# Mutations at a nanobody interface with a bacterial response regulator

## Target surface and starting design

The surface covered by the binder combined helix, strand and loop segments of the target, a DNA-binding response regulator from Methyloversatilis. It offered greasy valine and leucine side chains alongside lysines, an arginine and acidic residues. A binder there could therefore use both hydrophobic packing and charge pairing. The chain shown may be only one domain of the full protein.

Target sequence: MEKGAHRTRRPLLLVIEPDFMVRRTIALVARDLDIADVHETSGSDAAASLLATASYDGVLVCIDDRGYALIEQLRSGRTLCSARTPLAVTMSSCGVEDVQRLRDLGIDHVLLRPFKVKAVLQALQMLSRARVDNAV

The binder was a nanobody, a single antibody domain that usually reaches its target through three loops, CDR1, CDR2 and CDR3. Residues in both chains are numbered sequentially along the sequence shown.

Starting binder sequence: EVQLAESGGGLVEPGGSLRLSCAASGRIFRLLFMGWGRQAPGKQRELVATITSDGSTEYVDSVKGRFTISRDNAKNTVYLQMNSLKPEDTAVYYCNAVFLTVGGKLVDSWGQGTQVTVSS

Folding the sequences together gives this model.
């Protein structure tokens, strides 16, 4: 992990999204608004491989593609990311059981399909800025 | 901020009925569900009835057939009709709303609670 002392460093986010157009849109928002550098992947299995070799400042996880298992891996400390790494999720629906599970996993940012641009922007800012305010 | 105000609790004999109301104030961008939880002395709070934004309802087994949750969208109000009350139903009942802010923040909001006592 870089030990930069200044807030101008670009955060690095992992965006896991099977839908090409949705994934491209999220990456373009992050790039065009200078929020973060983004590594993209289309699924949780490929993301698990990346997380074994790289650390990210935040991760956007798609629940619909085995995302709960990946989040459990992240929260248990079985990746190069901190167990407290900022996470947000995308999902097609969010029921009572989902809310309980998300709470247990420490997730409080949820993007329901179809996404509002404001929700995408705030998720990217949350994933990028929570680490900026830490004492370095 | 969303504020939840419960009413309708009280003392009732076994077999009696009560109707709880909960009025929500404030803006809710995307409601996921509303519900009622209860907490008996010495126990953890449990959700007993939920109603989703599309009107689907679910209940725990101990209240099925006796409790009915409903919603009045025009008044931003949720109700819990409690029939055939038993002493085991004695608890503080809390209104619950779970929603997303426009920015995607998941919010779990609870009211102050209203006491329901079923005397044996």
């Amino acid at each position: 992990m870089e030990k930069g002392a200044h807030r101008t460093r670009r955060p690095l986010l992992l965006v896991i999204e099977p839908d090409f157009m949705v994934r491209r849109t999220i990456a373009l928002v992050a790039r065009d608004l200078d929020i973060a550098d983004v590594h993209e992947t289309s699924g949780s299995d490929a993301a698990a491989s990346l997380l074994a070799t790289a650390s990210y400042d935040g991760v956007l996880v798609c629940i619909d593609d085995r995302g709960y298992a990946l989040i459990e891996q992240l929260r248990s400390g079985r990746t190069l990311c901190s167990a407290r790494t900022p996470l947000a999720v995308t999902m097609s629906s969010c029921g009572v059981e989902d809310v309980q599970r998300l709470r247990d996993l420490g997730i409080d940012h949820v993007l329901l399909r179809p996404f509002k641009v404001k929700a995408v922007l705030q998720a990217l800012q949350m994933l990028s800025r929570a680490r900026v305010d830490n004492a370095v | 901020e969303v504020q939840l105000a419960e009413s309708g609790g009280g003392l009732v004999e076994p077999g009696g009925s009560l109707r709880l109301s909960c009025a929500a104030s404030g803006r809710i961008f995307r409601l996921l569900f509303m519900g009622w939880g209860r907490q008996a002395p010495g126990k953890q709070r449990e959700l007993v009835a939920t109603i989703t934004s599309d009107g689907s309802t679910e209940y725990v087994d101990s209240v099925k057939g006796r409790f009915t949750i409903s919603r009045d969208n025009a008044k931003n109000t949720v109700y819990l009709q409690m029939n055939s009350l038993k002493p085991e139903d004695t608890a503080v009942y809390y209104c619950n709303a779970v929603f997303l802010t426009v920015g995607g923040k998941l919010v779990d909001s609870w009211g102050q609670g209203t006491q329901v006592t079923v005397s044996s």

Nothing described here was made or assayed: the structures and the binding outcomes alike are computed predictions.

In the starting model, CDR3 supplied most of the contacts. Binder V98 packed against target V99, binder L100 against target V110 and L112, and binder V102 against target K118. The backbones of binder G104 and L106 hydrogen-bonded to the backbones of target V110 and D108, respectively. Binder K105 formed a salt bridge with target D108, and binder D108 formed one with target R103. From CDR1, binder F29 packed on target K116, R30 on L112, L32 on C94, and F33 on V96 and V99. CDR2 contributed T50, which also packed on target V96.

Each mutant below was built on the current lead, meaning the best design so far, and was compared with it.

## 1. F33L

Mutation F33L, in CDR1, made the binder far less likely to bind, by the model, and the starting design remained the current lead. F33 had packed its aromatic ring against target V96 and V99. With leucine there, the model gave no dependable placement of the binder on the target. Leucine is also hydrophobic but is smaller and has no ring, so the loss of aromatic surface probably mattered.

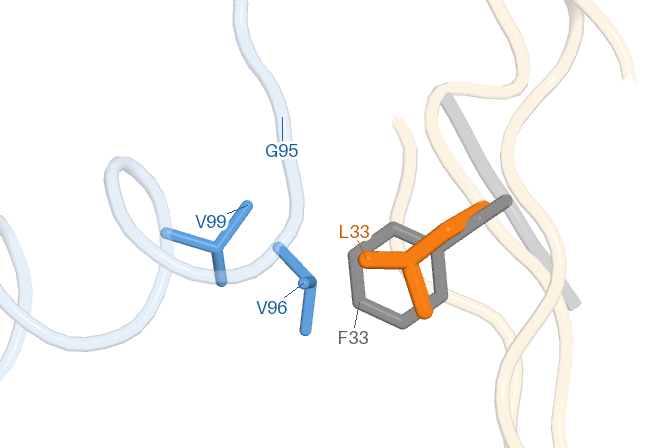
Close-up of F33L with target residues G95, V96 and V99; the old side chain is gray, the new one orange and the target's residues blue. Each close-up shows one of several predicted models, with close polar atoms joined by dashes; the text goes by what most predictions agree on, which may be fewer bonds.

## 2. R30D

Mutation R30D, in CDR1, improved predicted binding, and the mutant became the current lead. The original arginine had packed on target L112. The aspartate gave up that contact and instead formed a salt bridge with target K116. The likely reason is charge: a negative side chain suits a neighboring lysine, whereas a positive one does not.

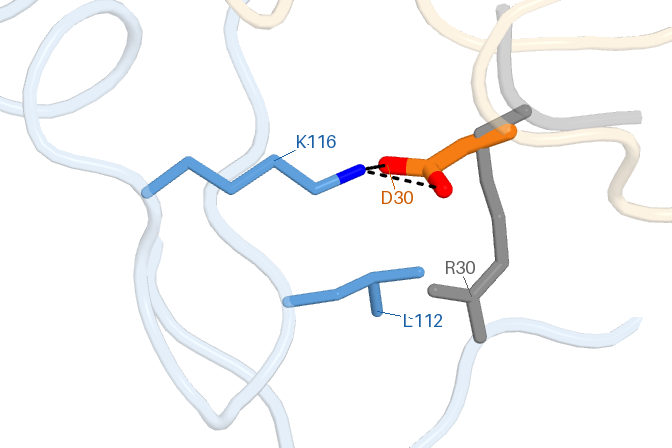
Close-up of R30D with target residues L112 and K116.

## 3. F33Y

Mutation F33Y returned to the CDR1 position tried first, and predicted affinity was higher than with phenylalanine. This mutant became the current lead, carrying R30D and F33Y together. Y33 kept the packing on target V96 and V99 and added contact with G95. Tyrosine retains the aromatic ring and adds a hydroxyl group, which may be why it could hold the old contacts while reaching a little more of the surface.

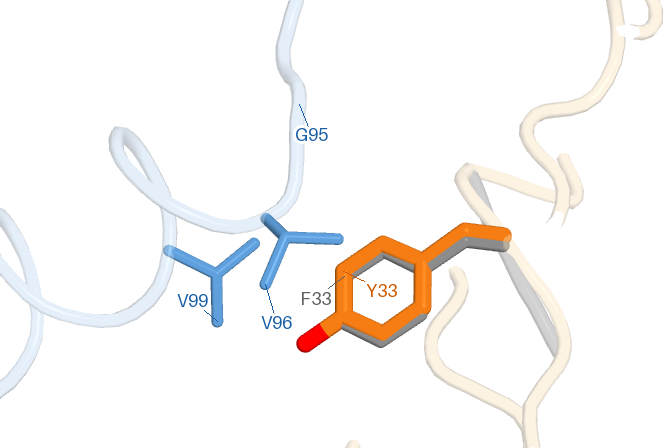
Close-up of F33Y with target residues G95, V96 and V99.

## 4. K105F

Mutation K105F, in CDR3, left predicted binding about unchanged, so the current lead stayed in place. In that lead, K105 made only light contact with target D108 and H109, less than the salt bridge seen in the starting model. F105 packed on H109 instead. Aromatic contact with the histidine may have made up for losing a positive charge near the aspartate.

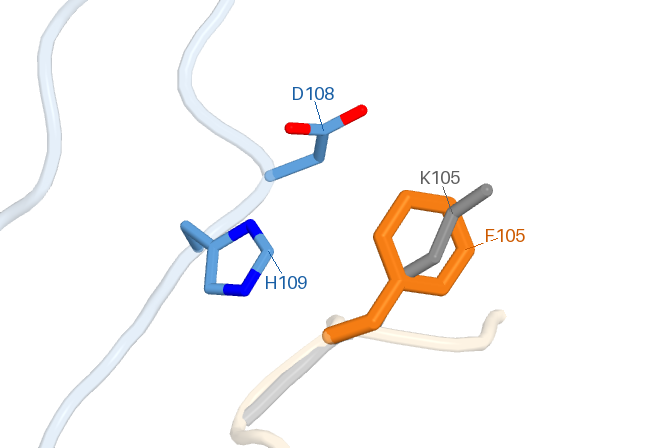
Close-up of K105F with target residues D108 and H109.

## 5. Y33M

Mutation Y33M caused the modelled interaction to become much weaker, and the current lead was kept. Y33 had packed on target G95, V96 and V99; with methionine, the model could not settle on a reliable binding arrangement. Methionine is hydrophobic and fairly long, but it is not aromatic. As with the earlier leucine, the missing ring is the plainest candidate for the loss.

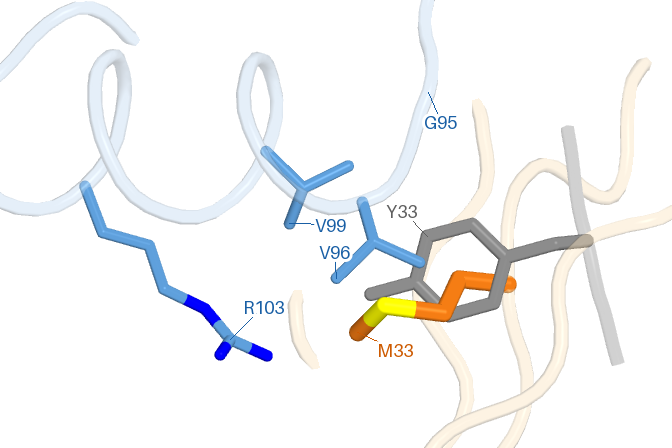
Close-up of Y33M with target residues G95, V96, V99 and R103.

## 6. G103F

Mutation G103F, in CDR3, produced no real change in predicted affinity, and the current lead was not replaced. Glycine has no side chain beyond a hydrogen, and G103 had only grazed target H109, K118, A119 and Q122. F103 packed more firmly on K118 and Q122. The contacts do not explain why this added packing brought no predicted benefit.

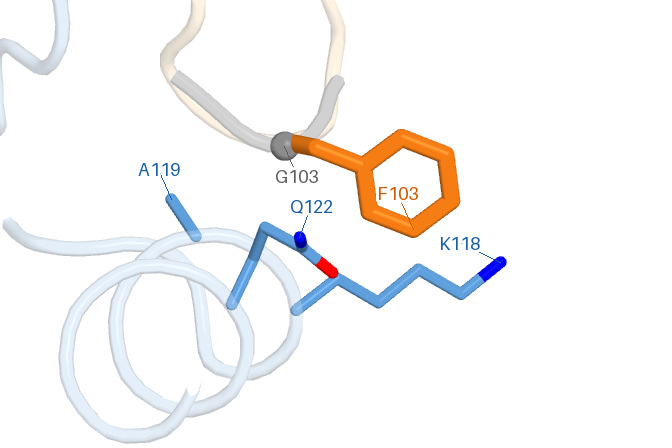
Close-up of G103F with target residues K118, A119 and Q122.

## 7. L32D

Mutation L32D, in CDR1, left the mutant far less likely to bind, by the model, so the current lead stood. L32 had packed on target C94. Once aspartate replaced it, no trustworthy pose emerged. A charged side chain is costly to place against a largely nonpolar contact, and nothing in the old contacts offered D32 a positive partner; that mismatch probably contributed.

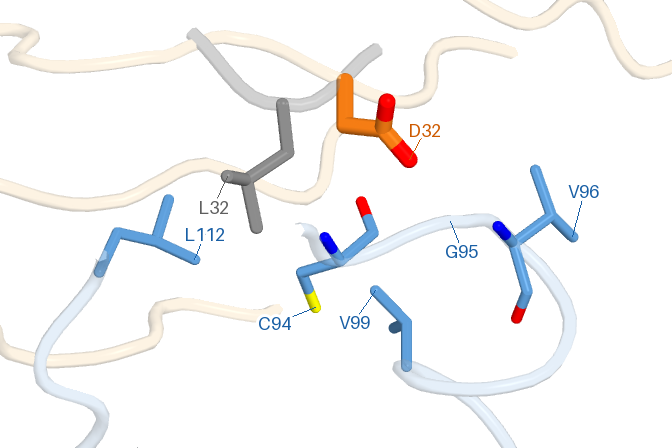
Close-up of L32D with target residues C94, G95, V96, V99 and L112.

## 8. L100Y

Mutation L100Y, in CDR3, sharply reduced predicted binding, and the current lead was retained. L100 had packed on target V110 and L112, a hydrophobic match. With tyrosine, the binder's position on the target could no longer be predicted with any assurance. Tyrosine is bulkier than leucine, so the space beside those two residues may not have accommodated it.

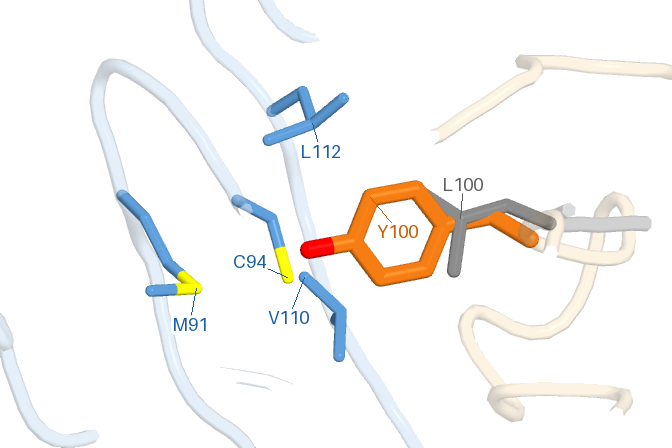
Close-up of L100Y, with the mutant laid onto the earlier design's pose, and target residues M91, C94, V110 and L112.

## 9. L100W

Mutation L100W tested a still larger aromatic side chain at the same position, and the modelled interface deteriorated badly; the current lead did not change. The leucine's packing on target V110 and L112 was again replaced by an uncertain placement. Tryptophan and tyrosine differ in polarity but are both larger than leucine, which makes excess size a reasonable inference for both results.

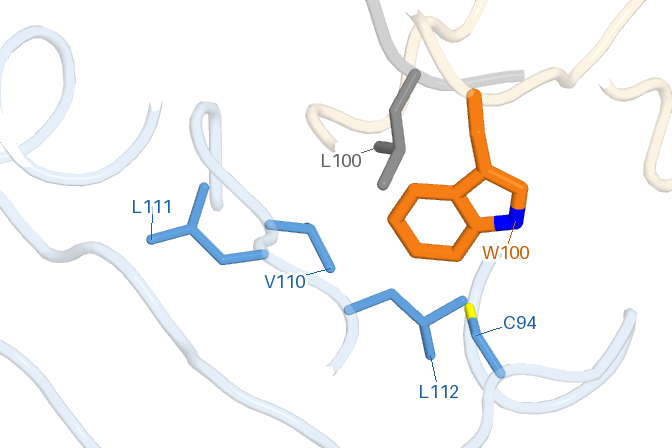
Close-up of L100W with target residues C94, V110, L111 and L112.

## 10. Y33L

Mutation Y33L made predicted affinity much lower, and the current lead was kept. This was the leucine tested earlier at this position, now in a binder that also carried R30D. The tyrosine's packing on target G95, V96 and V99 gave way to a model without a dependable pose. The improved charge at position 30 did not rescue leucine here, consistent with a need for an aromatic ring.

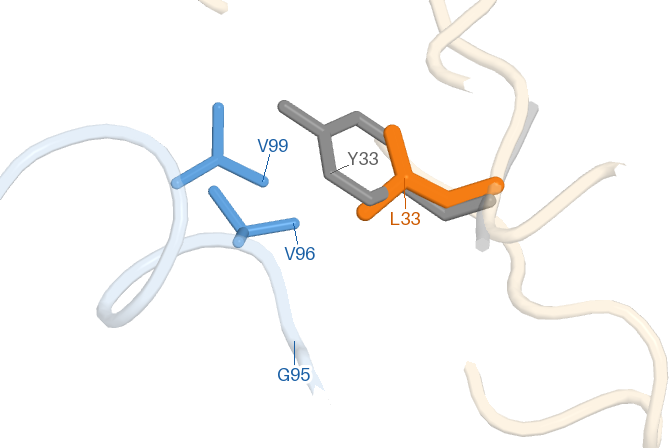
Close-up of Y33L with target residues G95, V96 and V99.

## 11. G104Y

Mutation G104Y, in CDR3, greatly weakened the modelled interaction, leaving the current lead in place. The backbone hydrogen bond between binder residue 104 and target V110 survived, and Y104 gained packing on target A119 and Q122. Elsewhere, however, binder V102 lost its packing on target K118. The bulk of tyrosine may have disturbed the neighboring loop, although one lost contact hardly accounts for so large a drop.

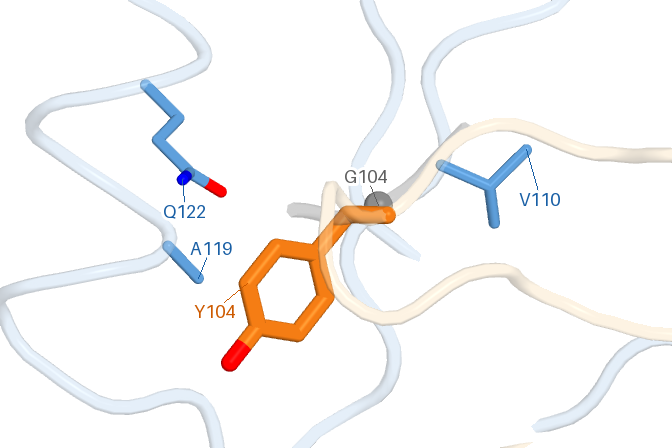
Close-up of G104Y with target residues V110, A119 and Q122.

## 12. V102P and L106I

Mutations V102P and L106I, both in CDR3, were made together and left predicted binding essentially unchanged; neither was carried forward. P102 still packed on target K118, as V102 had. I106 kept its backbone hydrogen bond with target D108 and its packing there, but exchanged contact with V99 for contact with V110. Binder K105 also packed more firmly on target D108 and H109. The replacements were hydrophobic like the originals, which may explain the small overall effect, but the pair cannot show what either mutation did alone.

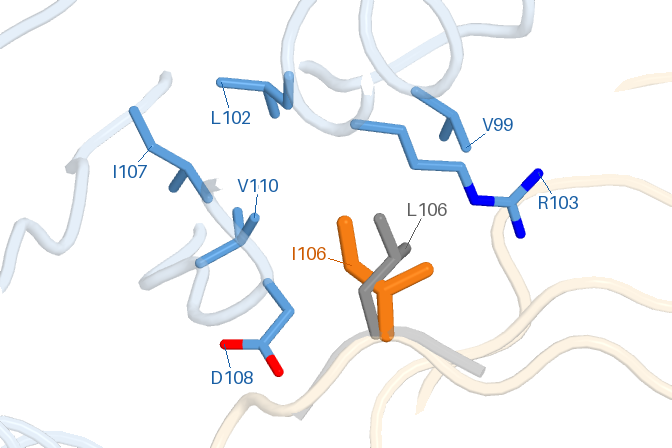
Close-up of L106I with target residues V99, L102, R103, I107, D108 and V110.

## 13. L32I and E58K

Mutations L32I, in CDR1, and E58K, in CDR2, were combined, and the mutant was more likely to bind, by the model. It became the current lead, with both mutations carried forward. L32 had packed on target C94 alone; I32 touched C94, G95 and V99. E58 had made no steady contact with the target, whereas K58 formed a salt bridge with target E97. Opposite charges plausibly favored the lysine, but the gain belongs to the pair, since neither mutation was tested separately.

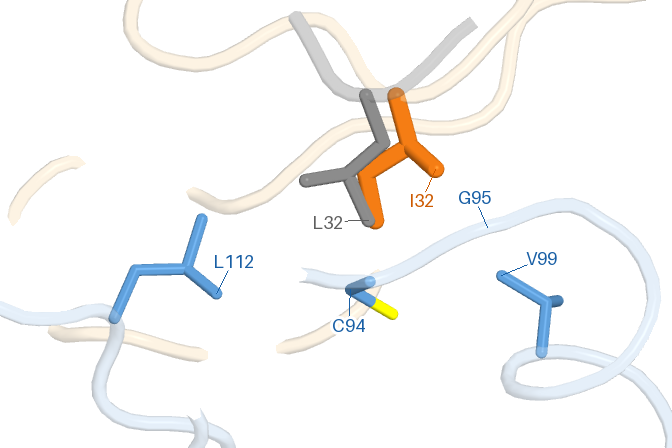
Close-up of L32I with target residues C94, G95, V99 and L112.

## 14. T50V

Mutation T50V, in CDR2, gave about the same predicted affinity, and the current lead was unchanged. Both T50 and V50 packed on target V96. The two side chains are similar in size, and the threonine's hydroxyl had no evident role in this contact, so a near-neutral result is unsurprising.

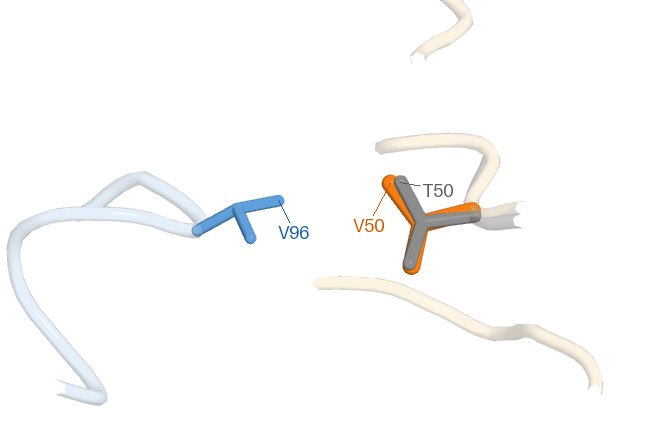
Close-up of T50V with target residue V96.

## 15. I32N and G103L

Mutations I32N, in CDR1, and G103L, in CDR3, were introduced together, and predicted binding fell steeply; the current lead was kept. I32 had packed on target C94, G95 and V99, while G103 had made only slight contact with H109, K118, A119 and Q122. The double mutant had no pose the model could support with confidence. Polar asparagine is a poor substitute for isoleucine's hydrophobic packing and may have contributed, but the pair does not separate its effect from that of L103.

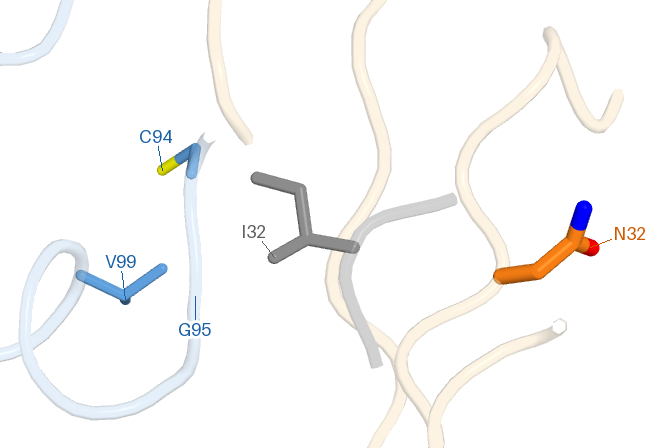
Close-up of I32N, with the mutant laid onto the earlier design's pose, and target residues C94, G95 and V99.

## Final design

The best design overall was the lead established by L32I and E58K. It carried four mutations relative to the start: R30D, L32I, F33Y and E58K. Its predicted binding was far better than that of the starting design, though confidence in the modelled interface was only moderate.

Final binder sequence: EVQLAESGGGLVEPGGSLRLSCAASGRIFDLIYMGWGRQAPGKQRELVATITSDGSTKYVDSVKGRFTISRDNAKNTVYLQMNSLKPEDTAVYYCNAVFLTVGGKLVDSWGQGTQVTVSS

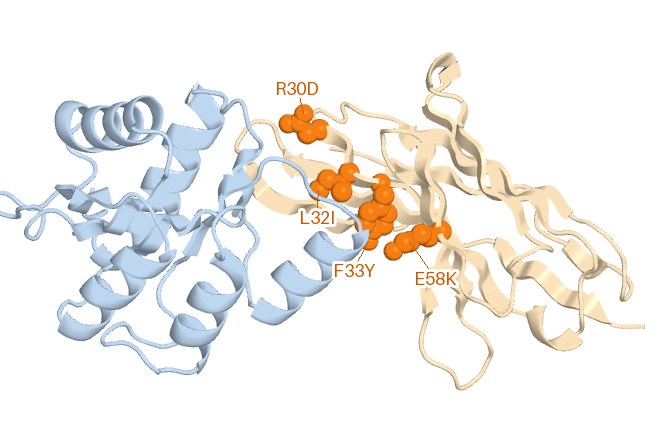
The whole final complex, with the target pale blue, the binder pale orange, and the side chains that differ from the start shown as orange spheres.

## What this target wants from a binder

The predictions favor an aromatic side chain at binder position 33, beside target V96 and V99. Tyrosine was preferred to phenylalanine, while leucine and methionine were strongly disfavored. Position 32 appears to need a hydrophobic side chain near target C94. Leucine served there, and isoleucine appeared in an improved pair; aspartate was strongly disfavored, and asparagine appeared in a pair that fared badly.

Charge should complement the target. Aspartate at position 30 was favored opposite target K116. Lysine at position 58 paired with target E97 in the final model, but its separate contribution remains unknown.

In CDR3, the predictions favor keeping leucine at position 100, against target V110 and L112, and avoiding the larger tyrosine and tryptophan. They also favor glycine at position 104: tyrosine was costly there even though the backbone hydrogen bond to target V110 remained.

Other positions looked more tolerant. Phenylalanine at 105 or 103 and valine at 50 changed little, as did the combined V102P and L106I. That tolerance covers only the side chains tried, and leucine at 103 remains unresolved because it was tested only alongside I32N. Binder V98 and D108 contacted target V99 and R103 in the final model, but neither was mutated, so their importance is suggested by contacts alone.